# Binding a charged helical face on a DUF465 protein

How can a small protein grip a surface crowded with charges? On the DUF465 domain-containing protein from Acidobacteriota, the site is largely helical, with basic and acidic side chains surrounding a few hydrophobic ones. A binder must compete with water for the charged groups while fitting against the nonpolar surface between them.

Target sequence: MNEQSQGLRDLLLQTDEEFHNLAAKHHELEDRLHELTAKHYLSEPEQLEQVTLKKRKLQLKDRMEDIIRRHQQSDASMSSVPRGPGAQPHARS

Starting 65-residue minibinder: NPDGKLSLDEIIEKTVRYAKYNPGPDDYADYAEDLLELNGYKDDEEKRAEFWRRLEKRIKEEKAQ

In silico complex, binder last:
């Protein structure tokens, strides 16, 4: 599982434009969050920014996970060809 | 959750699902920490200790499959 998921992530970073853009945006958010977390204190606007960035980061991670899951359901070979029980994976919940 | 706040059970389930596709332990721990903080558990040491114990158990169960 870990090696299979890592290989798919590496492929998607190179071949899927949406996934690449999500990963780049995620990296930007991580960098800004690191700056905020390293500060001795946060102003009220910075506290709001931190909360907002954490929510956005989680949304990006969830979207990236969704892309990975759809590719695994459509084909274990990392092709885009659908093959499973359609669009309703039972193990996801 | 109609008010948008996730329970510990919901955060555990989301984190376990995330860990399936992001297997580094630091990656899913960071994901879970953000959810705990966003859902009001940042300073609740008892709930956080319960969460990490239950999460570790669930992750081990998922890896045993």
């Amino acid at each position: 599982m870990n090696e299979q998921s890592q290989g798919l992530r590496d492929l998607l970073l190179q071949t899927d434009e949406e996934f690449h853009n999500l990963a780049a945006k995620h990296h930007e958010l991580e960098d800004r969050l690191h700056e905020l977390t390293a500060k001795h204190y946060l102003s009220e606007p910075e506290q709001l920014e931190q909360v907002t960035l954490k929510k956005r980061k989680l949304q990006l991670k969830d979207r990236m996970e969704d892309i990975i899951r759809r590719h695994q359901q459509s084909d274990a070979s990392m092709s885009s060809v659908p093959r499973g029980p359609g669009a309703q994976p039972h193990a996801r919940s | 959750n109609p008010d948008g706040k996730l329970s510990l059970d919901e955060i555990i389930e989301k984190t376990v699902r995330y860990a399936k596709y992001n297997p580094g332990p630091d990656d899913y721990a960071d994901y879970a920490e953000d959810l705990l903080e966003l859902n009001g558990y940042k300073d609740d040491e008892e709930k956080r200790a319960e969460f990490w114990r239950r999460l570790e158990k669930r992750i081990k169960e998922e890896k045993a499959q």

All structures and effects here come from computational prediction, not measurement. Substitutions are in the binder, and each design is compared with the working design, the best so far.

At the start, binder helix 1 meets the target around D62 and E65, while helix 2 lies along target K54, K57, L58 and K61.

## Design 1: R17H + K20Y + L38Q

Is R17H + K20Y + L38Q predicted to improve, impair or maintain binding?

Result: It likely impairs binding severely, and no reliable bound structure emerges. Binder R17 had formed a salt bridge with target E65, K20 a backbone hydrogen bond with target S5, and L38 packing contacts with target K54 and K55. Histidine is mostly uncharged, tyrosine bulky and glutamine polar, so any of them could be responsible.

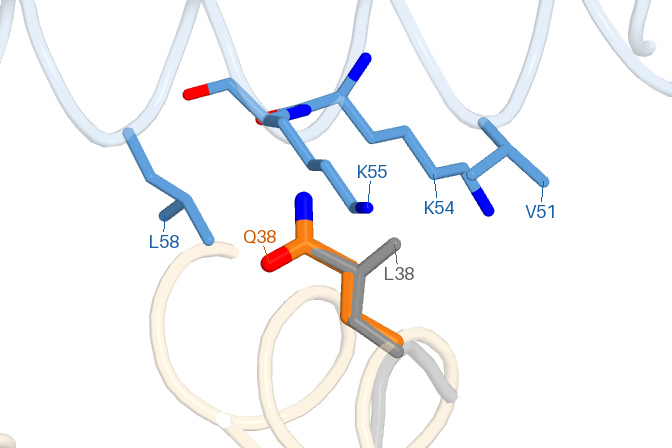
L38Q laid onto the earlier pose near target V51, K54, K55 and L58, with the old side chain gray, the new one orange and target residues blue. In every panel, a dashed line is a polar contact in that particular model; some don't hold up in repeat predictions, and the text doesn't count them.

## Design 2: G24E

Is the G24E variant a predicted improvement over the working design?

Result: Yes, and it becomes the working design. Neither residue at this loop position makes steady contact with the target, but binder D27 gains a salt bridge with target K61. The effect may be indirect: replacing flexible glycine could help position the start of helix 2.

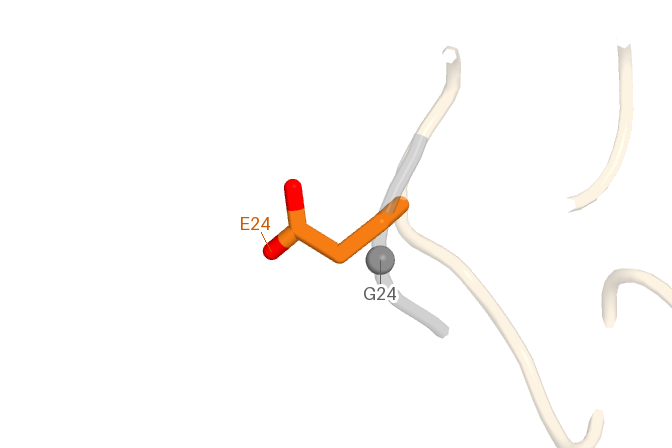
G24E, with no target residue close enough to draw.

## Design 3: D30N

Does D30N leave the target more firmly bound in the model?

Result: No, far less firmly, and the binder's placement becomes uncertain. In helix 2, D30 had formed salt bridges with target K57 and K61, despite lying near the target's acidic E30. Asparagine keeps the size but removes the charge, suggesting that attraction to the lysines outweighs that repulsion.

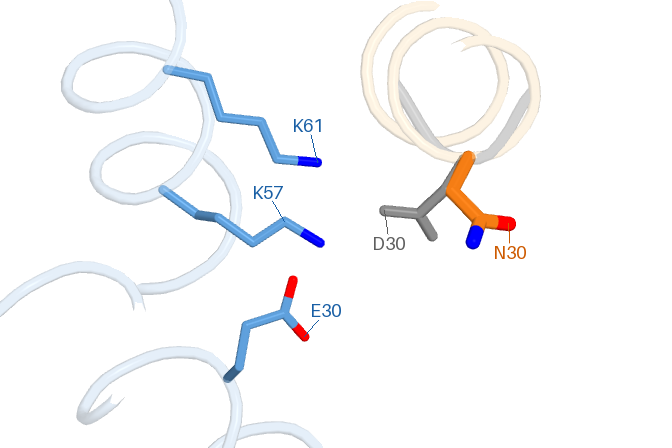
D30N with target E30, K57 and K61.

## Design 4: R17W

Could R17W give the binder a tighter predicted hold?

Result: No, a much looser one, with no dependable docking arrangement. In the working design, R17 in helix 1 no longer pairs with target E65 and merely sits near the like-charged target R69, so contacts do not explain the loss. Both replacements tried here are rings, and a flexible, positive side chain may better suit the nearby acids.

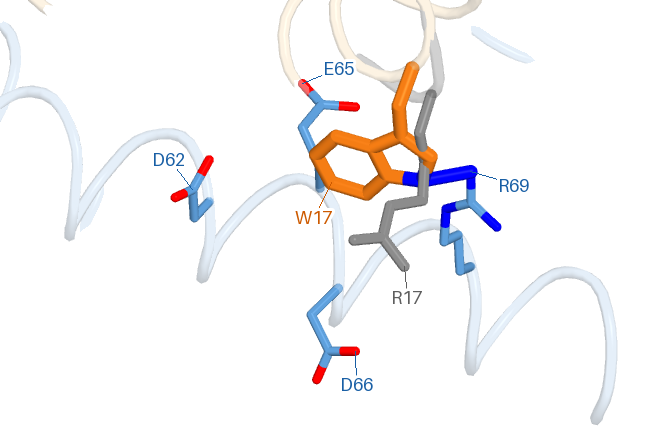
R17W with target D62, E65, D66 and R69.

## Design 5: K14R + I59F

If we introduce K14R + I59F, should we expect the binder to improve?

Result: Yes, improvement is expected, and both substitutions carry forward. The pose shifts, position 14 in helix 1 loses its salt bridge with target D62, and binder L38 leaves target L58. Position 59 in helix 3 has no steady contact before or after. These changes do not account for the gain.

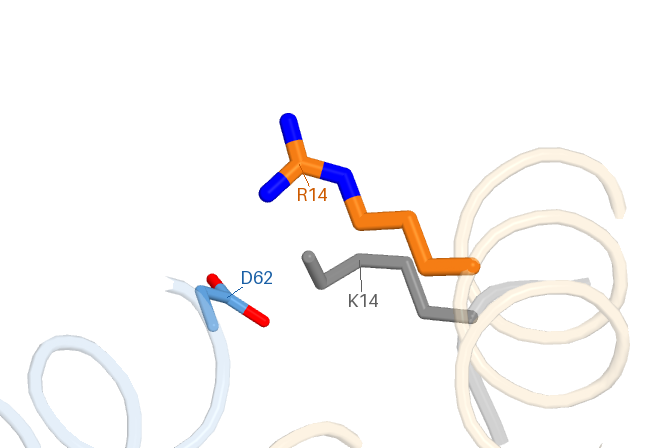
K14R with target D62.

## Design 6: E10A + E37D + F59V

True or false: E10A + E37D + F59V is predicted to bind less tightly than the working design.

Result: False; it is predicted to bind more tightly and becomes the working design. The shorter D37 in helix 2 keeps the salt bridge with target K54 but no longer packs against it. Positions 10 and 59 stay clear of the target. As the pose shifts, binder R14 pairs with target D62 and L38 reaches target V51, while P23 stops packing against target M1. The new contacts may help, but no single substitution can be credited.

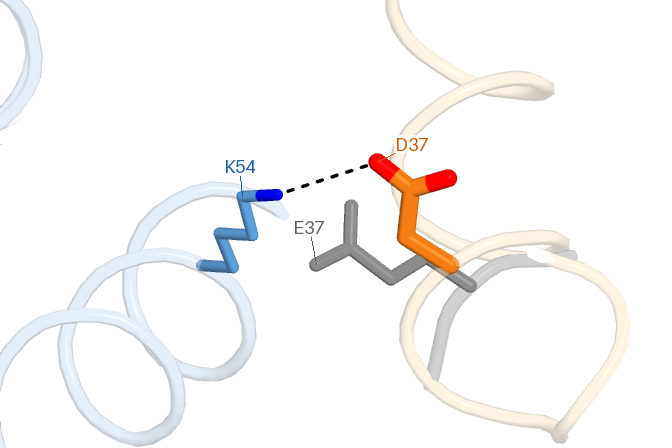
E37D with target K54.

## Design 7: L38Y

Estimate whether L38Y improves, impairs or maintains binding.

Result: It likely impairs binding greatly, leaving no trustworthy pose. Binder L38 had nestled against target V51, K54 and K55, where the lysines' hydrocarbon stems offer nonpolar surface. Tyrosine's large ring and hydroxyl probably fit poorly. With the earlier L38Q combination, this suggests a preference for a medium-sized, nonpolar side chain.

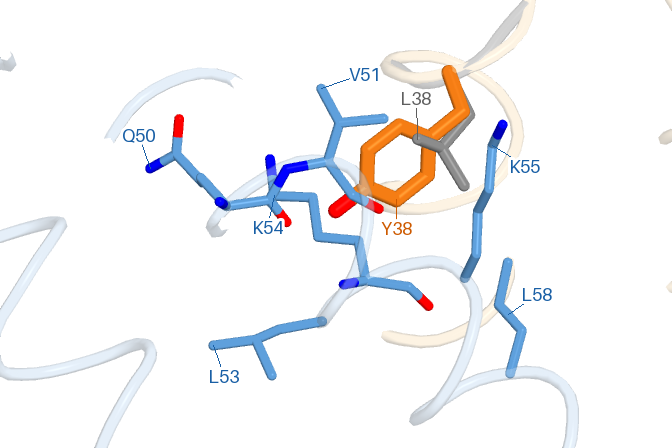
L38Y laid onto the earlier pose near target V51, K54, K55 and L58.

## Design 8: P23A + E33S + E46A + K60A

Is P23A + E33S + E46A + K60A predicted to outperform the working design?

Result: Yes, and all four substitutions carry forward. In the binder's loop, P23 only grazed target N2, whereas A23 packs against target M1. Positions 33 in helix 2 and 46 and 60 in helix 3 lose their charges and make no steady contact either way. Packing against methionine is a plausible benefit, though P23A is not tested alone.

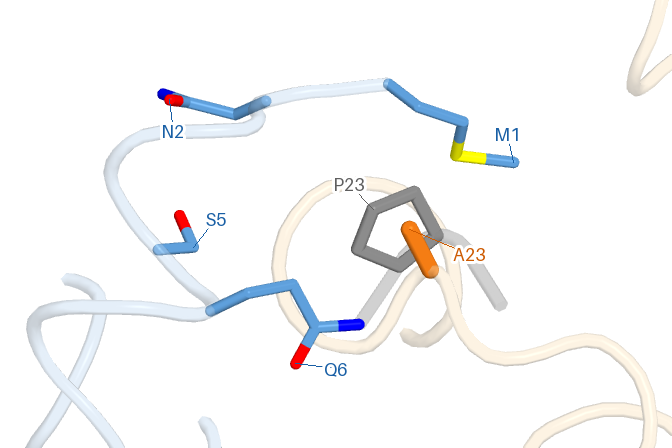
P23A with target M1, N2, S5 and Q6.

## Design 9: N22S + L35S + V59T

Would N22S + L35S + V59T make the modelled complex firmer?

Result: No, far weaker. Binder L35 had packed against target L58 and V59 against target M1; the polar replacements largely give up this packing. Loop position 22 trades faint contacts for other faint ones. Binder Y21 loses target I68 and Q72, and A23 moves from target M1 to S5 and R9. Although L38 regains target L58, lost hydrophobic contact probably dominates.

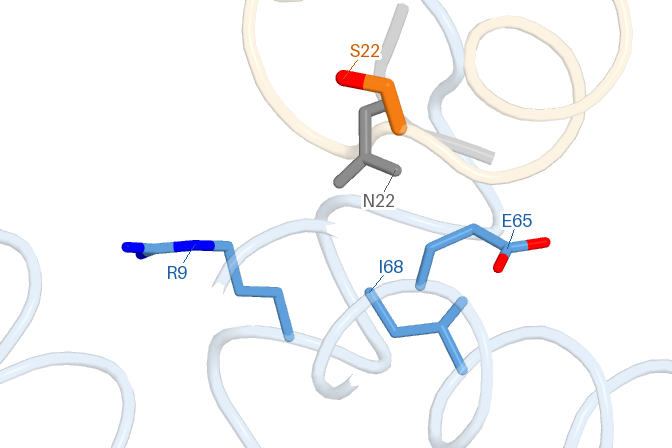
N22S with target R9, E65 and I68.

## Design 10: E24P + D30S + E62A

Could E24P + D30S + E62A tighten the predicted hold?

Result: No, it loosens. Serine at binder position 30 only brushes target K57 and K61, where aspartate formed salt bridges. Binder positions 24 and 62 lose slight contacts with target Q6 and M1, respectively. Binder N22 gains target E65, but Y21 loses E65 and I68, and A23 loses M1. The decline echoes D30N, though the other substitutions may contribute.

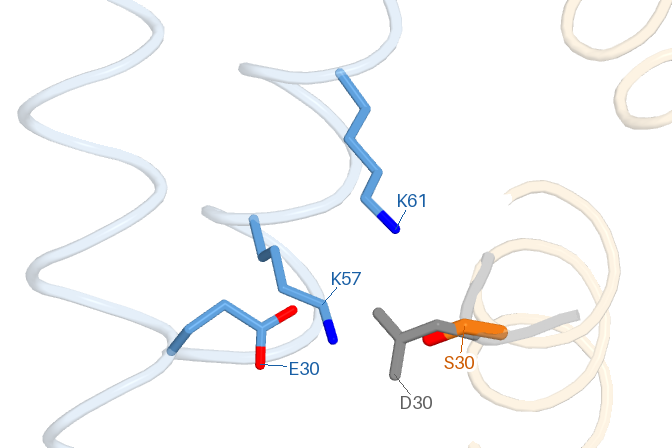
D30S with target E30, K57 and K61.

## Design 11: K63R

If we introduce K63R, should we expect improvement?

Result: No, expect no meaningful change, so the working design stays. Binder K63 in helix 3 packs against target M1, while arginine makes only glancing contact. The charge is preserved, and this particular packing seems to matter little.

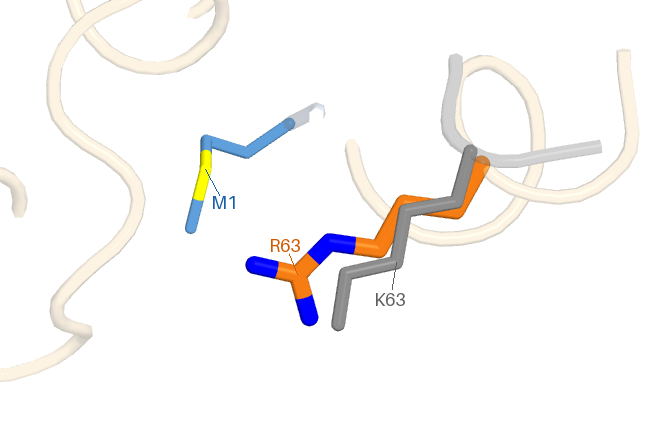
K63R with target M1.

## Design 12: L6M

True or false: the L6M variant binds less tightly in the model.

Result: False; predicted binding is roughly equal, and L6M is not kept. Both hydrophobic side chains sit in a binder loop without steady target contact. Binder N22 gains packing against target E65, to no evident benefit.

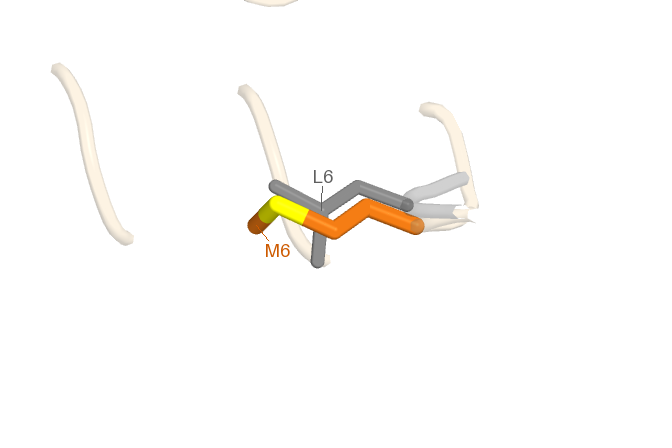
L6M, with no target residue close enough to draw.

## Design 13: S7T

Is S7T likely to improve, impair or maintain binding?

Result: It likely maintains binding and is not adopted. Threonine keeps the hydroxyl and adds a methyl group, a small change at a loop position that does not engage the target.

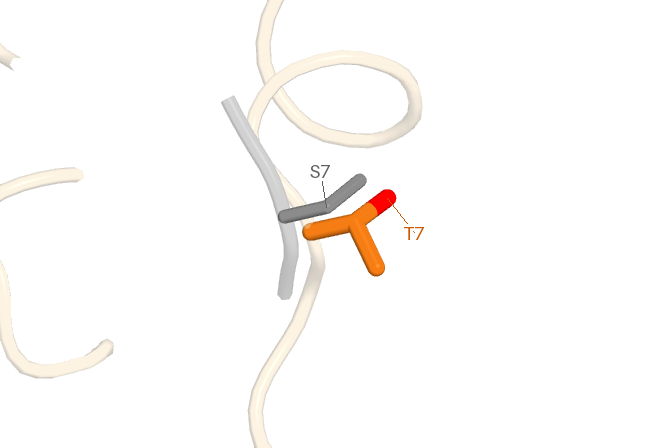
S7T, with no target residue close enough to draw.

## Design 14: D43F + K57A

Is D43F + K57A a predicted improvement?

Result: No, it is a step backward. Neither binder position, 43 in a loop or 57 in helix 3, steadily touches the target before or after. Yet the pose shifts and binder A23 loses target M1. Removing these charges may alter the binder's own shape, but the cause is unclear.

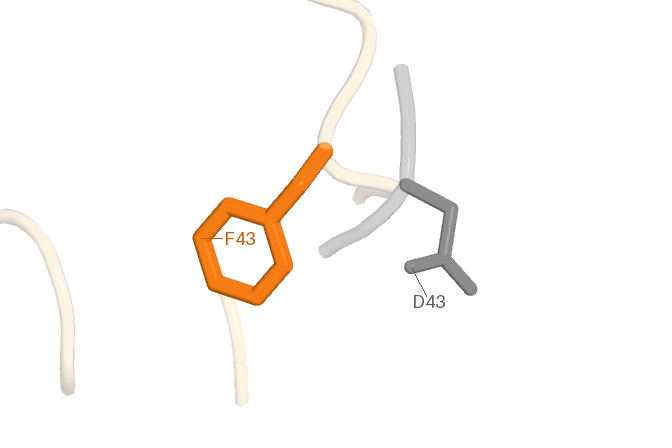
D43F, with the old binder laid onto the new pose and no target residue close enough to draw.

## Design 15: D30S + L35V + D37E + K42A

Does D30S + L35V + D37E + K42A leave the target more firmly bound in the prediction?

Result: No, much less firmly. Binder V35 still packs against target L58, and E37 still pairs with target K54. However, S30 loses the salt bridges to target K57 and K61, and A23 leaves target M1. In the binder's loop, K42A removes a hydrogen bond to target Q50, along with a like charge near K54. The lost polar contacts are plausible causes, but their shares cannot be separated.

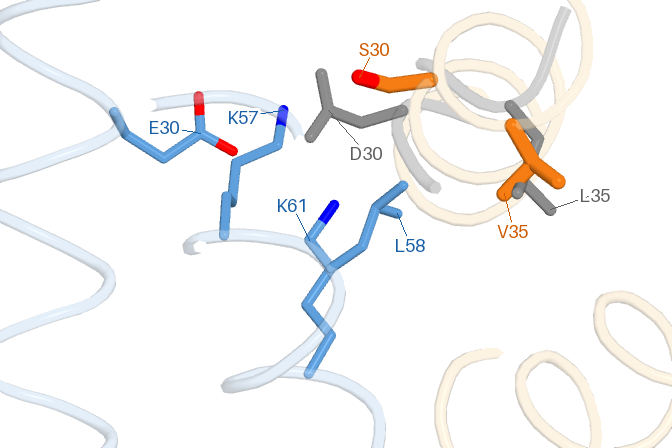
D30S and L35V with target E30, K57, L58 and K61.

## Design 16: E24F + Y31F + L35F

Could E24F + Y31F + L35F give a tighter modelled hold?

Result: No, a far looser one, with no credible bound arrangement. Binder Y31 had packed against target L58, K61 and D62 and hydrogen-bonded to D62, which phenylalanine cannot do. F35 may crowd target L58, where leucine had fitted, and F24 replaces a loop acid that grazed target Q6. Any of these could contribute.

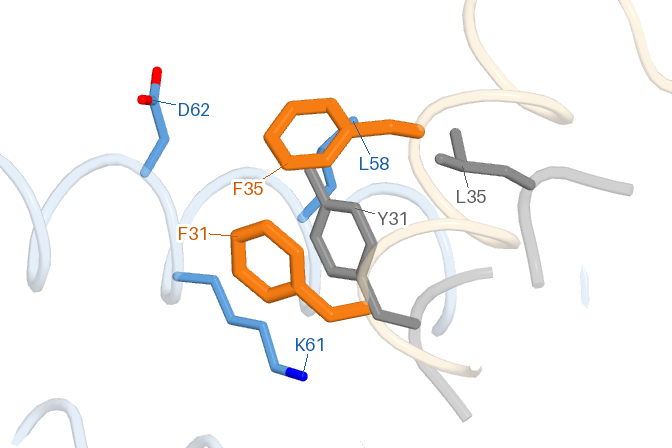
Y31F and L35F with target L58, K61 and D62.

## What this target wants from a binder

Design 8 is the best overall, predicted to bind far better than the start and with a confidently modelled interface. It carries E10A + K14R + P23A + G24E + E33S + E37D + E46A + I59V + K60A.

Final sequence: NPDGKLSLDAIIERTVRYAKYNAEPDDYADYASDLLDLNGYKDDEAKRAEFWRRLEKRVAEEKAQ

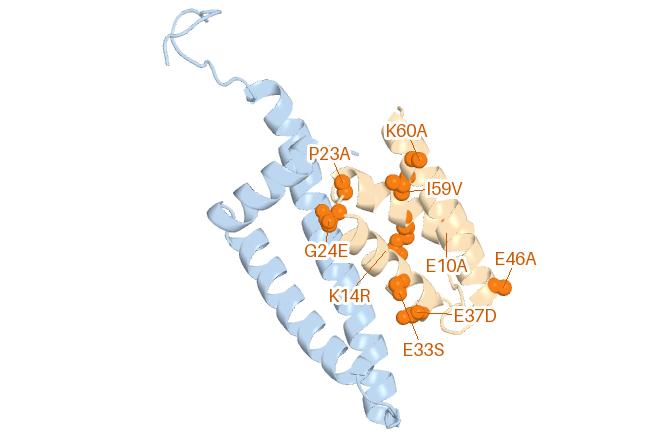
The final complex, with the target pale blue, the binder pale orange and side chains that differ from the start as orange spheres.

The predictions favor acids along binder helix 2 facing the target's lysines: D27 with K61, D30 with K57 and K61, D34 with K57, and D37 with K54. The evidence is clearest for D30. Beside these, they favor leucines at binder positions 35 and 38, against target L58 and V51 respectively, and Y31, which combines packing with a hydrogen bond to target D62.

In helix 1, binder R14 pairs with target D62, while Y18 and Y21 cover the target from K61 to Q72, though neither tyrosine is varied. Binder A19, A23 and V59 offer small nonpolar surfaces to target M1, and K42 reaches target Q50.

The predictions argue against neutralizing binder D30, replacing R17 with a ring, or putting tyrosine at 38. More tentatively, since the substitutions come in combinations, they discourage changing L35, removing Y31's hydroxyl or making position 38 polar. Loop positions also deserve attention: G24E improves predicted binding without a steady contact of its own.